A binder for this site on thioredoxin 1, from an unclassified Pseudomonas, faces a mixed chemical problem. The surface is mostly loops, where tryptophans and other nonpolar side chains lie among arginines and exposed backbone. Covering the greasy parts can mean stripping water from the polar ones.

The target sequence is: MQTAYQPETFDHDTLLHDSGLLLMEFGTNWCVHCQAARQYLLPVLAEYPQVRHLQIEDGPGRRLGRAYKVKLWPTMVFLRDGQEVARLVRPSHTGLIEEAFEQLAGQG

The starting nanobody is: QVQLQESGGGLVQAGGSLRLSCVASGRVTSDYIFVWFRQAPGKERKFVAAIDKDGTNYAESVKGRFTISRDNAKNTVHLQMNSLKPEDTAVYYCHSLIEGSDESYWGKGTQVTVSS

Modelled complex:
Amino acid sequence: MQTAYQPETFDHDTLLHDSGLLLMEFGTNWCVHCQAARQYLLPVLAEYPQVRHLQIEDGPGRRLGRAYKVKLWPTMVFLRDGQEVARLVRPSHTGLIEEAFEQLAGQG
Amino acid sequence: QVQLQESGGGLVQAGGSLRLSCVASGRVTSDYIFVWFRQAPGKERKFVAAIDKDGTNYAESVKGRFTISRDNAKNTVHLQMNSLKPEDTAVYYCHSLIEGSDESYWGKGTQVTVSS
Repeated sequence: MQTAYQPETFDHDTLLHDSGLLLMEFGTNWCVHCQAARQYLLPVLAEYPQVRHLQIEDGPGRRLGRAYKVKLWPTMVFLRDGQEVARLVRPSHTGLIEEAFEQLAGQG
Repeated sequence: QVQLQESGGGLVQAGGSLRLSCVASGRVTSDYIFVWFRQAPGKERKFVAAIDKDGTNYAESVKGRFTISRDNAKNTVHLQMNSLKPEDTAVYYCHSLIEGSDESYWGKGTQVTVSS
């Protein structure tokens, strides 16, 4: 599977009115830590086909990165019906990612 | 602020090697990320290699041929380019930033031309 962070095509207000389960991952296609985190994310993500996964490019001047106060890459924001229920910054093993997906898809 | 100056470009035959340097002036800490980009005429700027305090990353088209390295004592980043191909012809730009900052810095670029 190719991983490609893309410029945002929507704003924060659009996300607040979105429904469903979303993992919004902030980073860049050249980011060293983004590459490292992929190995931990992909196996867990495959177990949750109901969760949309969007890779949003972050950097100078990016409005979504500002709205979610992204400081380090990758930052993974887990949204249920537009509301943040969990986030991970530079996750270093699958257990943290599994816990975040359980919070997103479970009853909390 | 930070200023970046690239050097080491030039004309080389296919199969040859070049070593690019990017010298950073100003206050540069270990938190600064350095990235090489390249831009061929009429095309968009493309990622080549990146280095931060924790490791390196490479575009697939250059893996195994290019090596990025950093000399913190001299505030210099190098790109060793081996087994050069005509498709490597481009202006190579040094870029630096800190994550979560709106500030970023670009050099003026250095031309690399690979003849067949």

Every structure and outcome here comes from computation, and none has been measured. Numbering runs sequentially along each chain, not by an antibody scheme.

At the outset, the binder's Ile33 and Val35 in CDR1, Phe37 and Phe47 in the framework, and Leu97 in CDR3 gather around the target's Trp30. CDR2 meets the target's Val32 and His33, while CDR3 reaches its Trp73, Arg66 and Arg90. Each round makes swaps in the best binder so far, called the parent.

The first round combines p.Asp52Ser in CDR2 with p.Gly100Phe in CDR3, and the predicted affinity comes out far behind the parent's. Asp52 rests against the target's Val32, and Gly100 only grazes its Arg66, Val70 and Lys71. The variant has no reliable modelled placement, so its contacts are unknown. Either the lost carboxylate or a bulky ring in place of flexible glycine could be responsible.

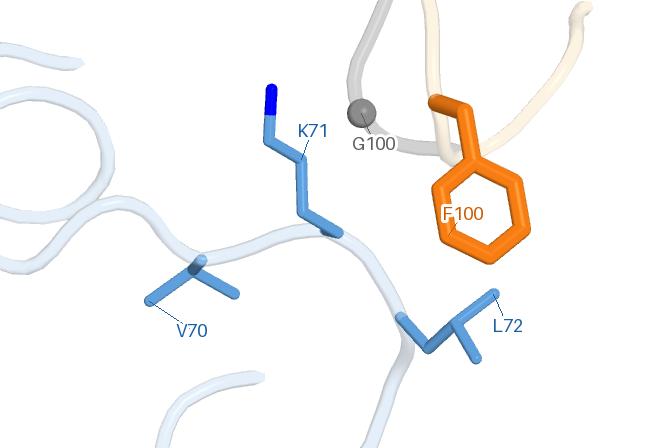
The p.Gly100Phe swap is laid onto the parent's pose near Val70, Lys71 and Leu72, with the old side chain gray, the new one orange and target residues blue. Each close-up shows one of several predicted models, with close polar atoms joined by dashes; the discussion ignores those that don't recur across predictions.

Consider p.Val35Ile in CDR1, which is predicted to leave binding about where it is. Isoleucine lies against the target's Trp30 just as valine does, and the binder's Ala50 now meets that ring too. There seems to be room for an extra methylene but no reward for it, so the parent stays.

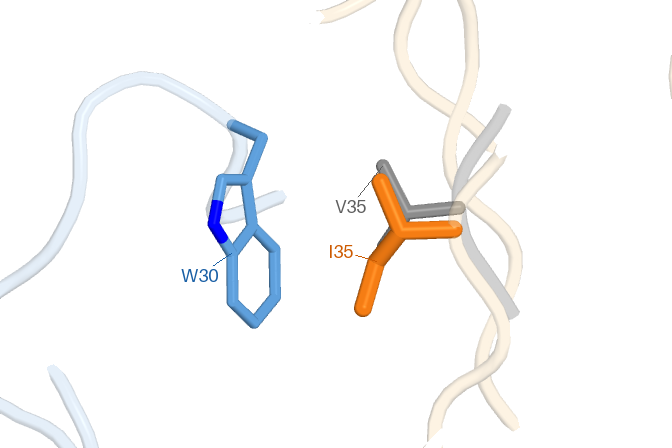
The p.Val35Ile swap is shown beside the target's Trp30.

In terms of computed binding, p.Leu97Ile in CDR3 is neither a gain nor a loss. Leucine touches both target tryptophans, Trp30 and Trp73. Isoleucine keeps Trp30 but exchanges Trp73 for Pro60, while the binder's Ala50 again reaches Trp30. This looks like an even trade of nonpolar surfaces, and Leu97 is retained.

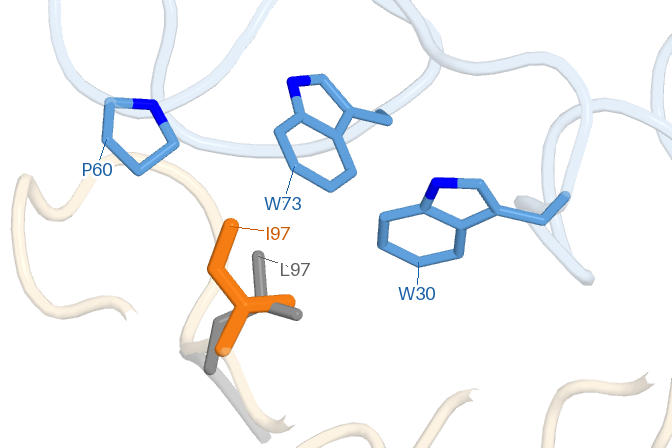
The p.Leu97Ile swap is shown with the target's Trp30, Pro60 and Trp73.

The binder bearing p.Glu99Leu in CDR3 is expected to stick worse than the parent. Glu99 lies along the target's Leu72 and Trp73, hydrogen-bonds to the Trp73 backbone and forms a salt bridge with Arg90. Leucine can make neither polar interaction, but without a dependable model of the variant, it is unclear whether that loss or leucine's shape is the problem. The swap is dropped.

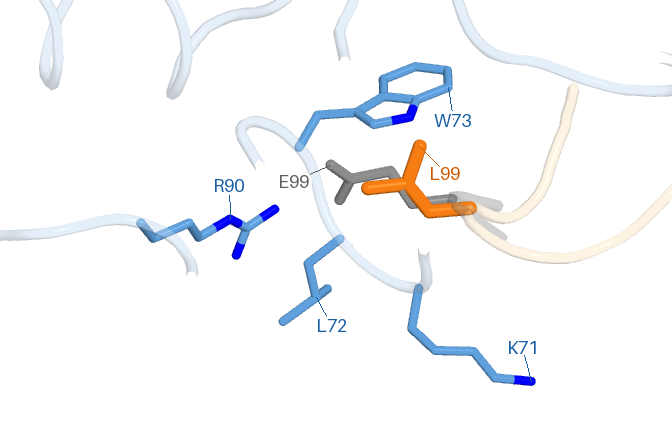
The p.Glu99Leu swap is shown with the target's Lys71, Leu72, Trp73 and Arg90.

For this binder, p.Asp52Arg is predicted to hinder binding severely. Aspartate sits on the target's Val32, with His33 and Arg90 nearby, whereas the arginine variant cannot be placed with confidence. A long, positive side chain plausibly suits this neighborhood much less than a short, negative one. Asp52 stays.

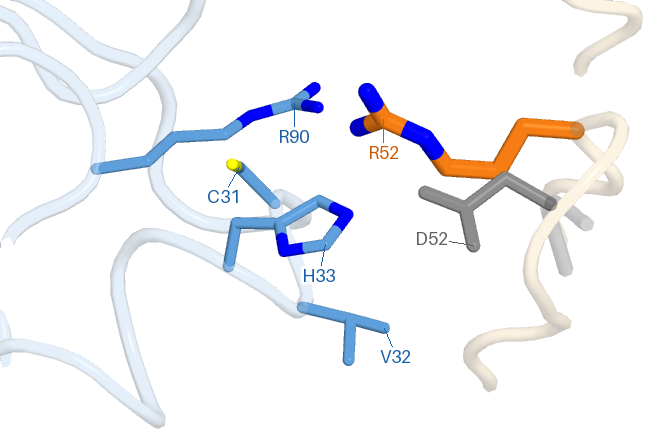
The p.Asp52Arg swap is shown with the target's Cys31, Val32, His33 and Arg90.

With p.Leu97Arg and p.Asp102Ser together in CDR3, the computed affinity falls far behind the parent's. Leu97 covers the target's tryptophans, and Asp102 bonds to its Gly61 backbone and pairs with its Arg66. No trustworthy arrangement emerges for the variant. Putting a charge in a greasy spot and removing a salt bridge could each be costly, and this discarded pair does not separate them.

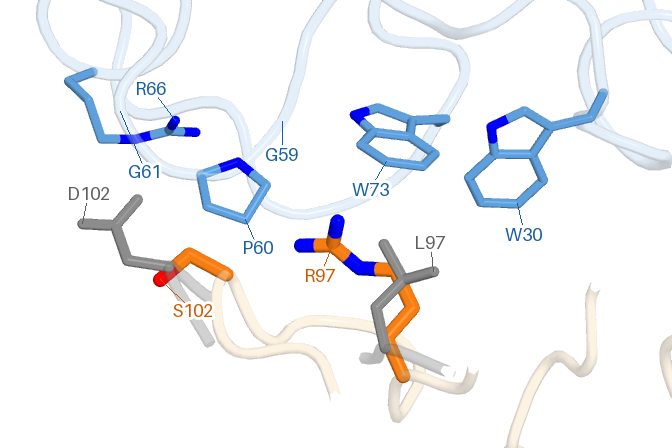
The p.Leu97Arg and p.Asp102Ser swaps are shown with the target's Trp30, Gly59, Pro60, Gly61, Arg66 and Trp73.

Consider next p.Asp52Leu, which greatly worsens predicted binding. Leucine might seem a natural partner for the target's Val32, which Asp52 touches, yet the modelled complex becomes uncertain and the parent stands. Serine, arginine and leucine all lack the carboxylate, which suggests that this position depends on its charge or hydrogen bonding, although serine was not tested alone.

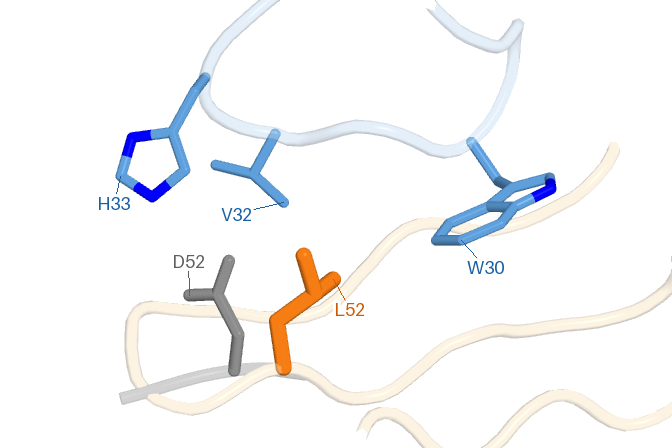
The p.Asp52Leu swap is shown with the target's Trp30, Val32 and His33.

Pairing p.Ala50Ile with p.Asn57Asp in CDR2 is a large step backward in computed binding. Ala50 only brushes the target's Trp30, while Asn57 hydrogen-bonds to the Trp30 backbone and leans on Val32. Aspartate lacks the amide's hydrogen-bond donor and brings a charge beside nonpolar residues. That is a possible cause, but two swaps and no reliable structure leave the matter open. The pair is set aside.

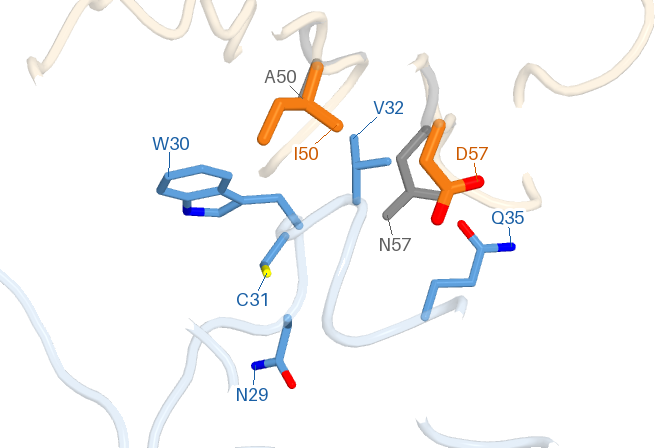
The p.Asn57Asp and p.Ala50Ile swaps are laid onto the parent's pose near the target's Asn29, Trp30, Cys31, Val32 and Gln35.

The binder bearing p.Ala50Ile and p.Glu99Val is predicted to stick better than the parent. Ile50 settles against the target's Trp30 and Val32, where alanine hardly reached. Val99 gives up glutamate's backbone hydrogen bond and Arg90 salt bridge, but keeps Leu72 and Trp73 and adds Lys71. Meanwhile, the binder's Ile33 and Leu97 slip off Trp30, and Asn57 loses its hydrogen bond.

The new nonpolar contacts may outweigh these losses, though neither swap can take the credit alone. Evidently Glu99's polar bonds are dispensable in this setting, and Ile50 can be accommodated, which casts more suspicion on Asp57 in the previous round. Both swaps enter the new parent.

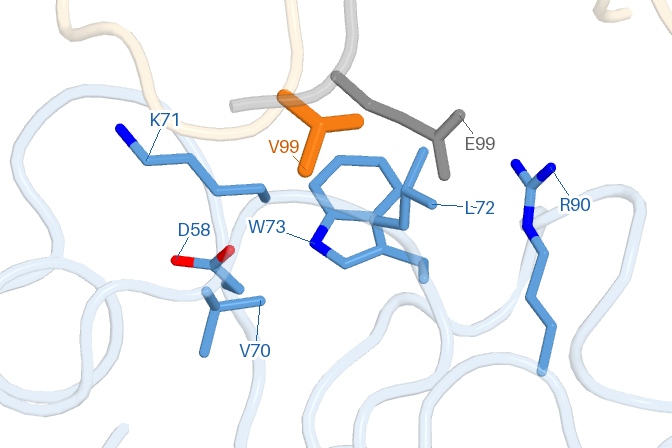
The p.Glu99Val swap is shown with the target's Asp58, Val70, Lys71, Leu72, Trp73 and Arg90.

For this new parent, p.Ile50Tyr with p.Asn57Phe is expected to hinder binding badly. Ile50 fits against the target's Trp30 and Val32, and Asn57 now just skims Trp30, Cys31 and Val32. The variant finds no convincing placement and is dropped. Two aromatic rings may overcrowd this corner, though either could be the culprit.

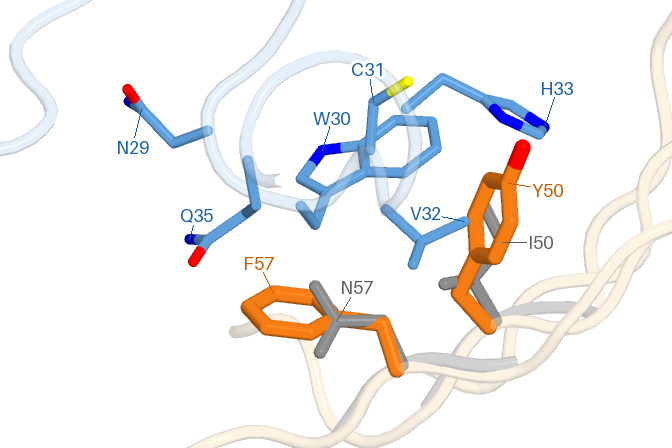
The p.Ile50Tyr and p.Asn57Phe swaps are shown with the target's Asn29, Trp30, Cys31, Val32, His33 and Gln35.

The predicted affinity of the p.Asp102Trp variant comes out far behind the parent's. Asp102 hydrogen-bonds to the target's Gly61 backbone and forms a salt bridge with Arg66, while the tryptophan's contacts cannot be established. Both variants lacking this aspartate fare poorly, so a small acid probably suits the site, although the indole's bulk may also matter. Asp102 remains.

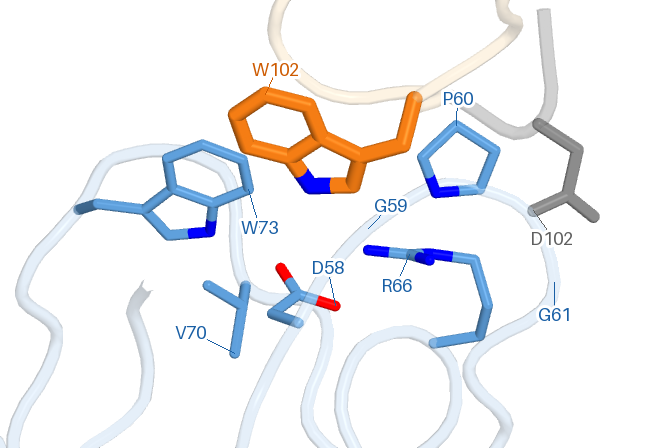
The p.Asp102Trp swap is laid onto the parent's pose near the target's Asp58, Gly59, Pro60, Gly61, Arg66, Val70 and Trp73.

Consider p.Leu97Phe, which leaves computed binding essentially unchanged. In this parent, leucine contacts only the target's Trp73, while phenylalanine spans Trp30, Pro60 and Trp73. The binder's Asn57 also regains its backbone hydrogen bond, and Asp102 presses against Arg66. The added contacts do not explain the flat result. Position 97 appears to accept several hydrophobic shapes, and leucine stays.

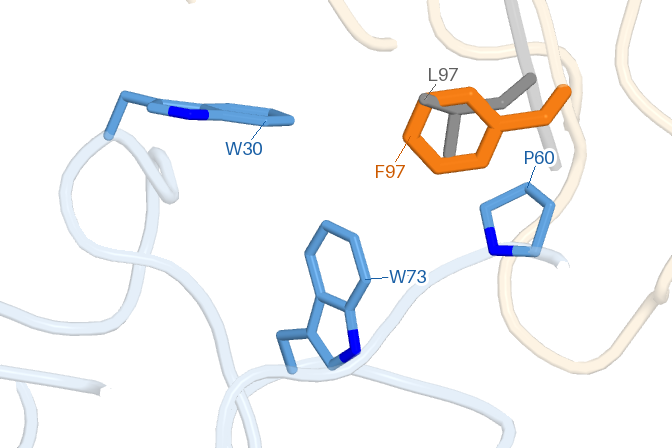
The p.Leu97Phe swap is shown with the target's Trp30, Pro60 and Trp73.

In terms of predicted binding, p.Gly100Pro is a long step backward. Glycine has only glancing contact with the target's Arg66, Val70 and Lys71, and the proline variant gives no credible complex. Together with the earlier variant carrying phenylalanine here, this suggests that CDR3 needs glycine's backbone freedom or small size. Gly100 is kept.

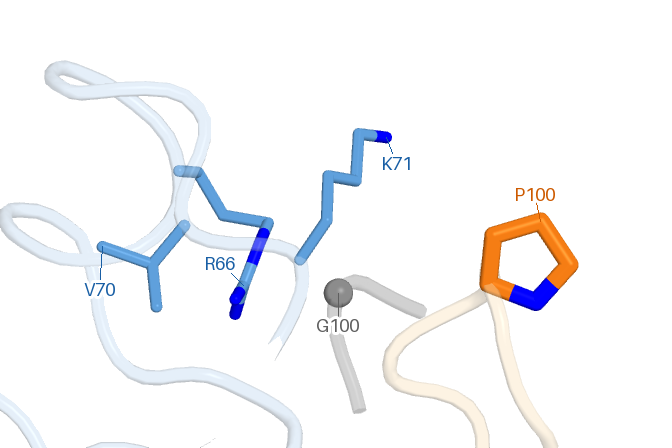
The p.Gly100Pro swap is laid onto the parent's pose near the target's Arg66, Val70 and Lys71.

The binder bearing p.Thr56Leu in CDR2 is modelled to stick about as well as the parent. Threonine and leucine both merely graze the target's Val32, and the binder's Asp52 loses its contact with that valine. Position 56 is probably too peripheral for extra hydrophobic surface to count, and the swap is not adopted.

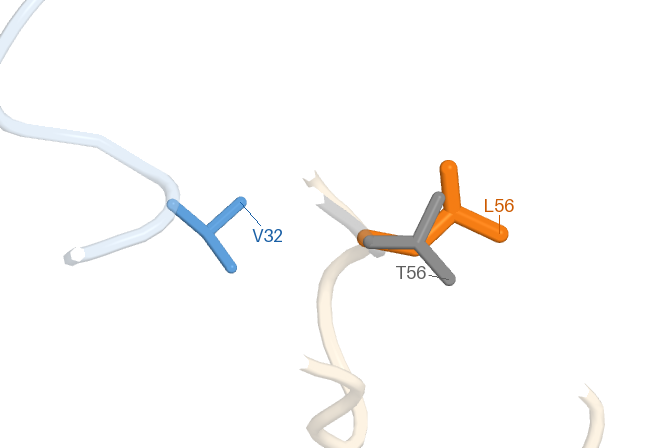
The p.Thr56Leu swap is shown beside the target's Val32.

For this binder, p.Ile50Pro helps predicted binding. Proline contacts the target's Trp30 and Val32, as isoleucine does, so the visible differences lie elsewhere. The binder's Ile33 now reaches both Trp30 and Trp73, and Asp52 gains a hydrogen bond to His33, while Phe37 leaves Trp30. The compact, rigid ring may let its neighbors settle more favorably while still covering the nonpolar patch. This variant becomes the parent.

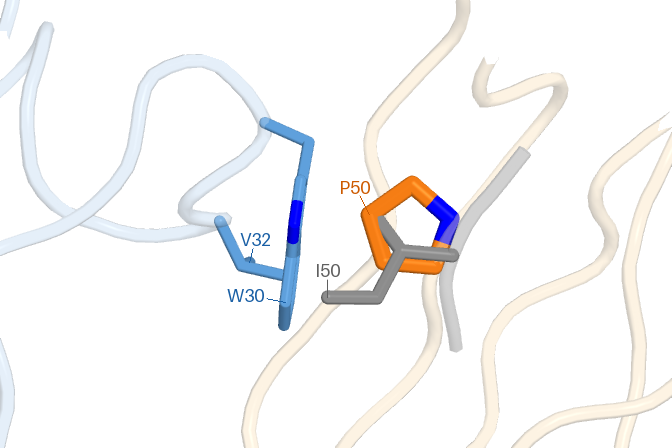
The p.Ile50Pro swap is shown with the target's Trp30 and Val32.

The computed affinity of the p.Ser101Gly variant, altered in CDR3, comes out even with the parent's. Serine lightly touches the target's Gly59, Pro60 and Arg66, and glycine brushes only Pro60. The binder's Asn57 leaves Val32 and Asp102 loses its bond to Gly61, but Lys53 moves away from the like-charged Arg90. These changes may offset each other, and Ser101 stays.

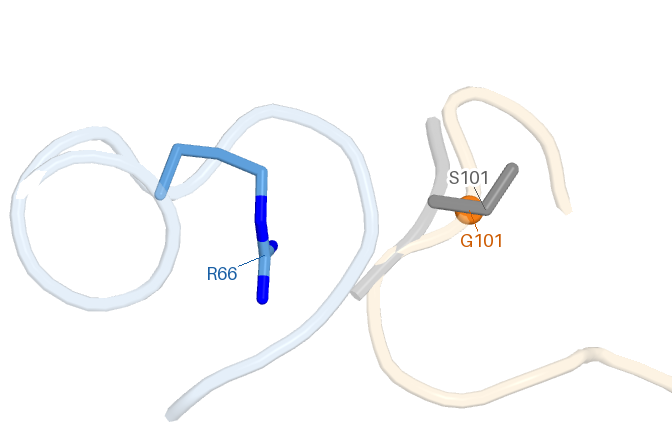
The p.Ser101Gly swap is shown beside the target's Arg66.

The best design overall carries p.Ala50Pro and p.Glu99Val. It is predicted to bind far better than the starting nanobody, with moderate confidence in the modelled interface.

Its sequence is: QVQLQESGGGLVQAGGSLRLSCVASGRVTSDYIFVWFRQAPGKERKFVAPIDKDGTNYAESVKGRFTISRDNAKNTVHLQMNSLKPEDTAVYYCHSLIVGSDESYWGKGTQVTVSS

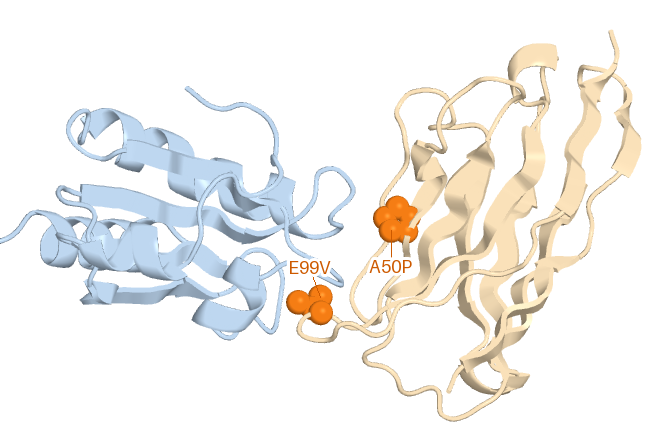
The final complex is shown with the target pale blue, the binder pale orange and side chains that differ from the start as orange spheres.

The predictions favor a nonpolar cradle for the target's Trp30, built from the binder's Ile33, Val35, Phe47, Pro50 and Leu97. Position 50 does best with compact proline, which also covers Val32, while positions 35 and 97 tolerate other hydrophobic residues without gain. Val99, adopted only alongside a change at 50, covers the target's stretch from Val70 to Trp73.

Around this core, the models favor short polar side chains. In the final complex, the binder's Asp52 hydrogen-bonds to the target's His33 and joins Asp54 in pairing with Arg90. Binder Asn57 bonds to the Trp30 backbone, and Asp102 engages Gly61 and Arg66. The predictions argue against replacing Asp52, Asp102 or Gly100, and against leucine at 99. Less certainly, since these come from paired swaps, they discourage arginine at 97, aspartate at 57 and aromatic rings at 50 and 57.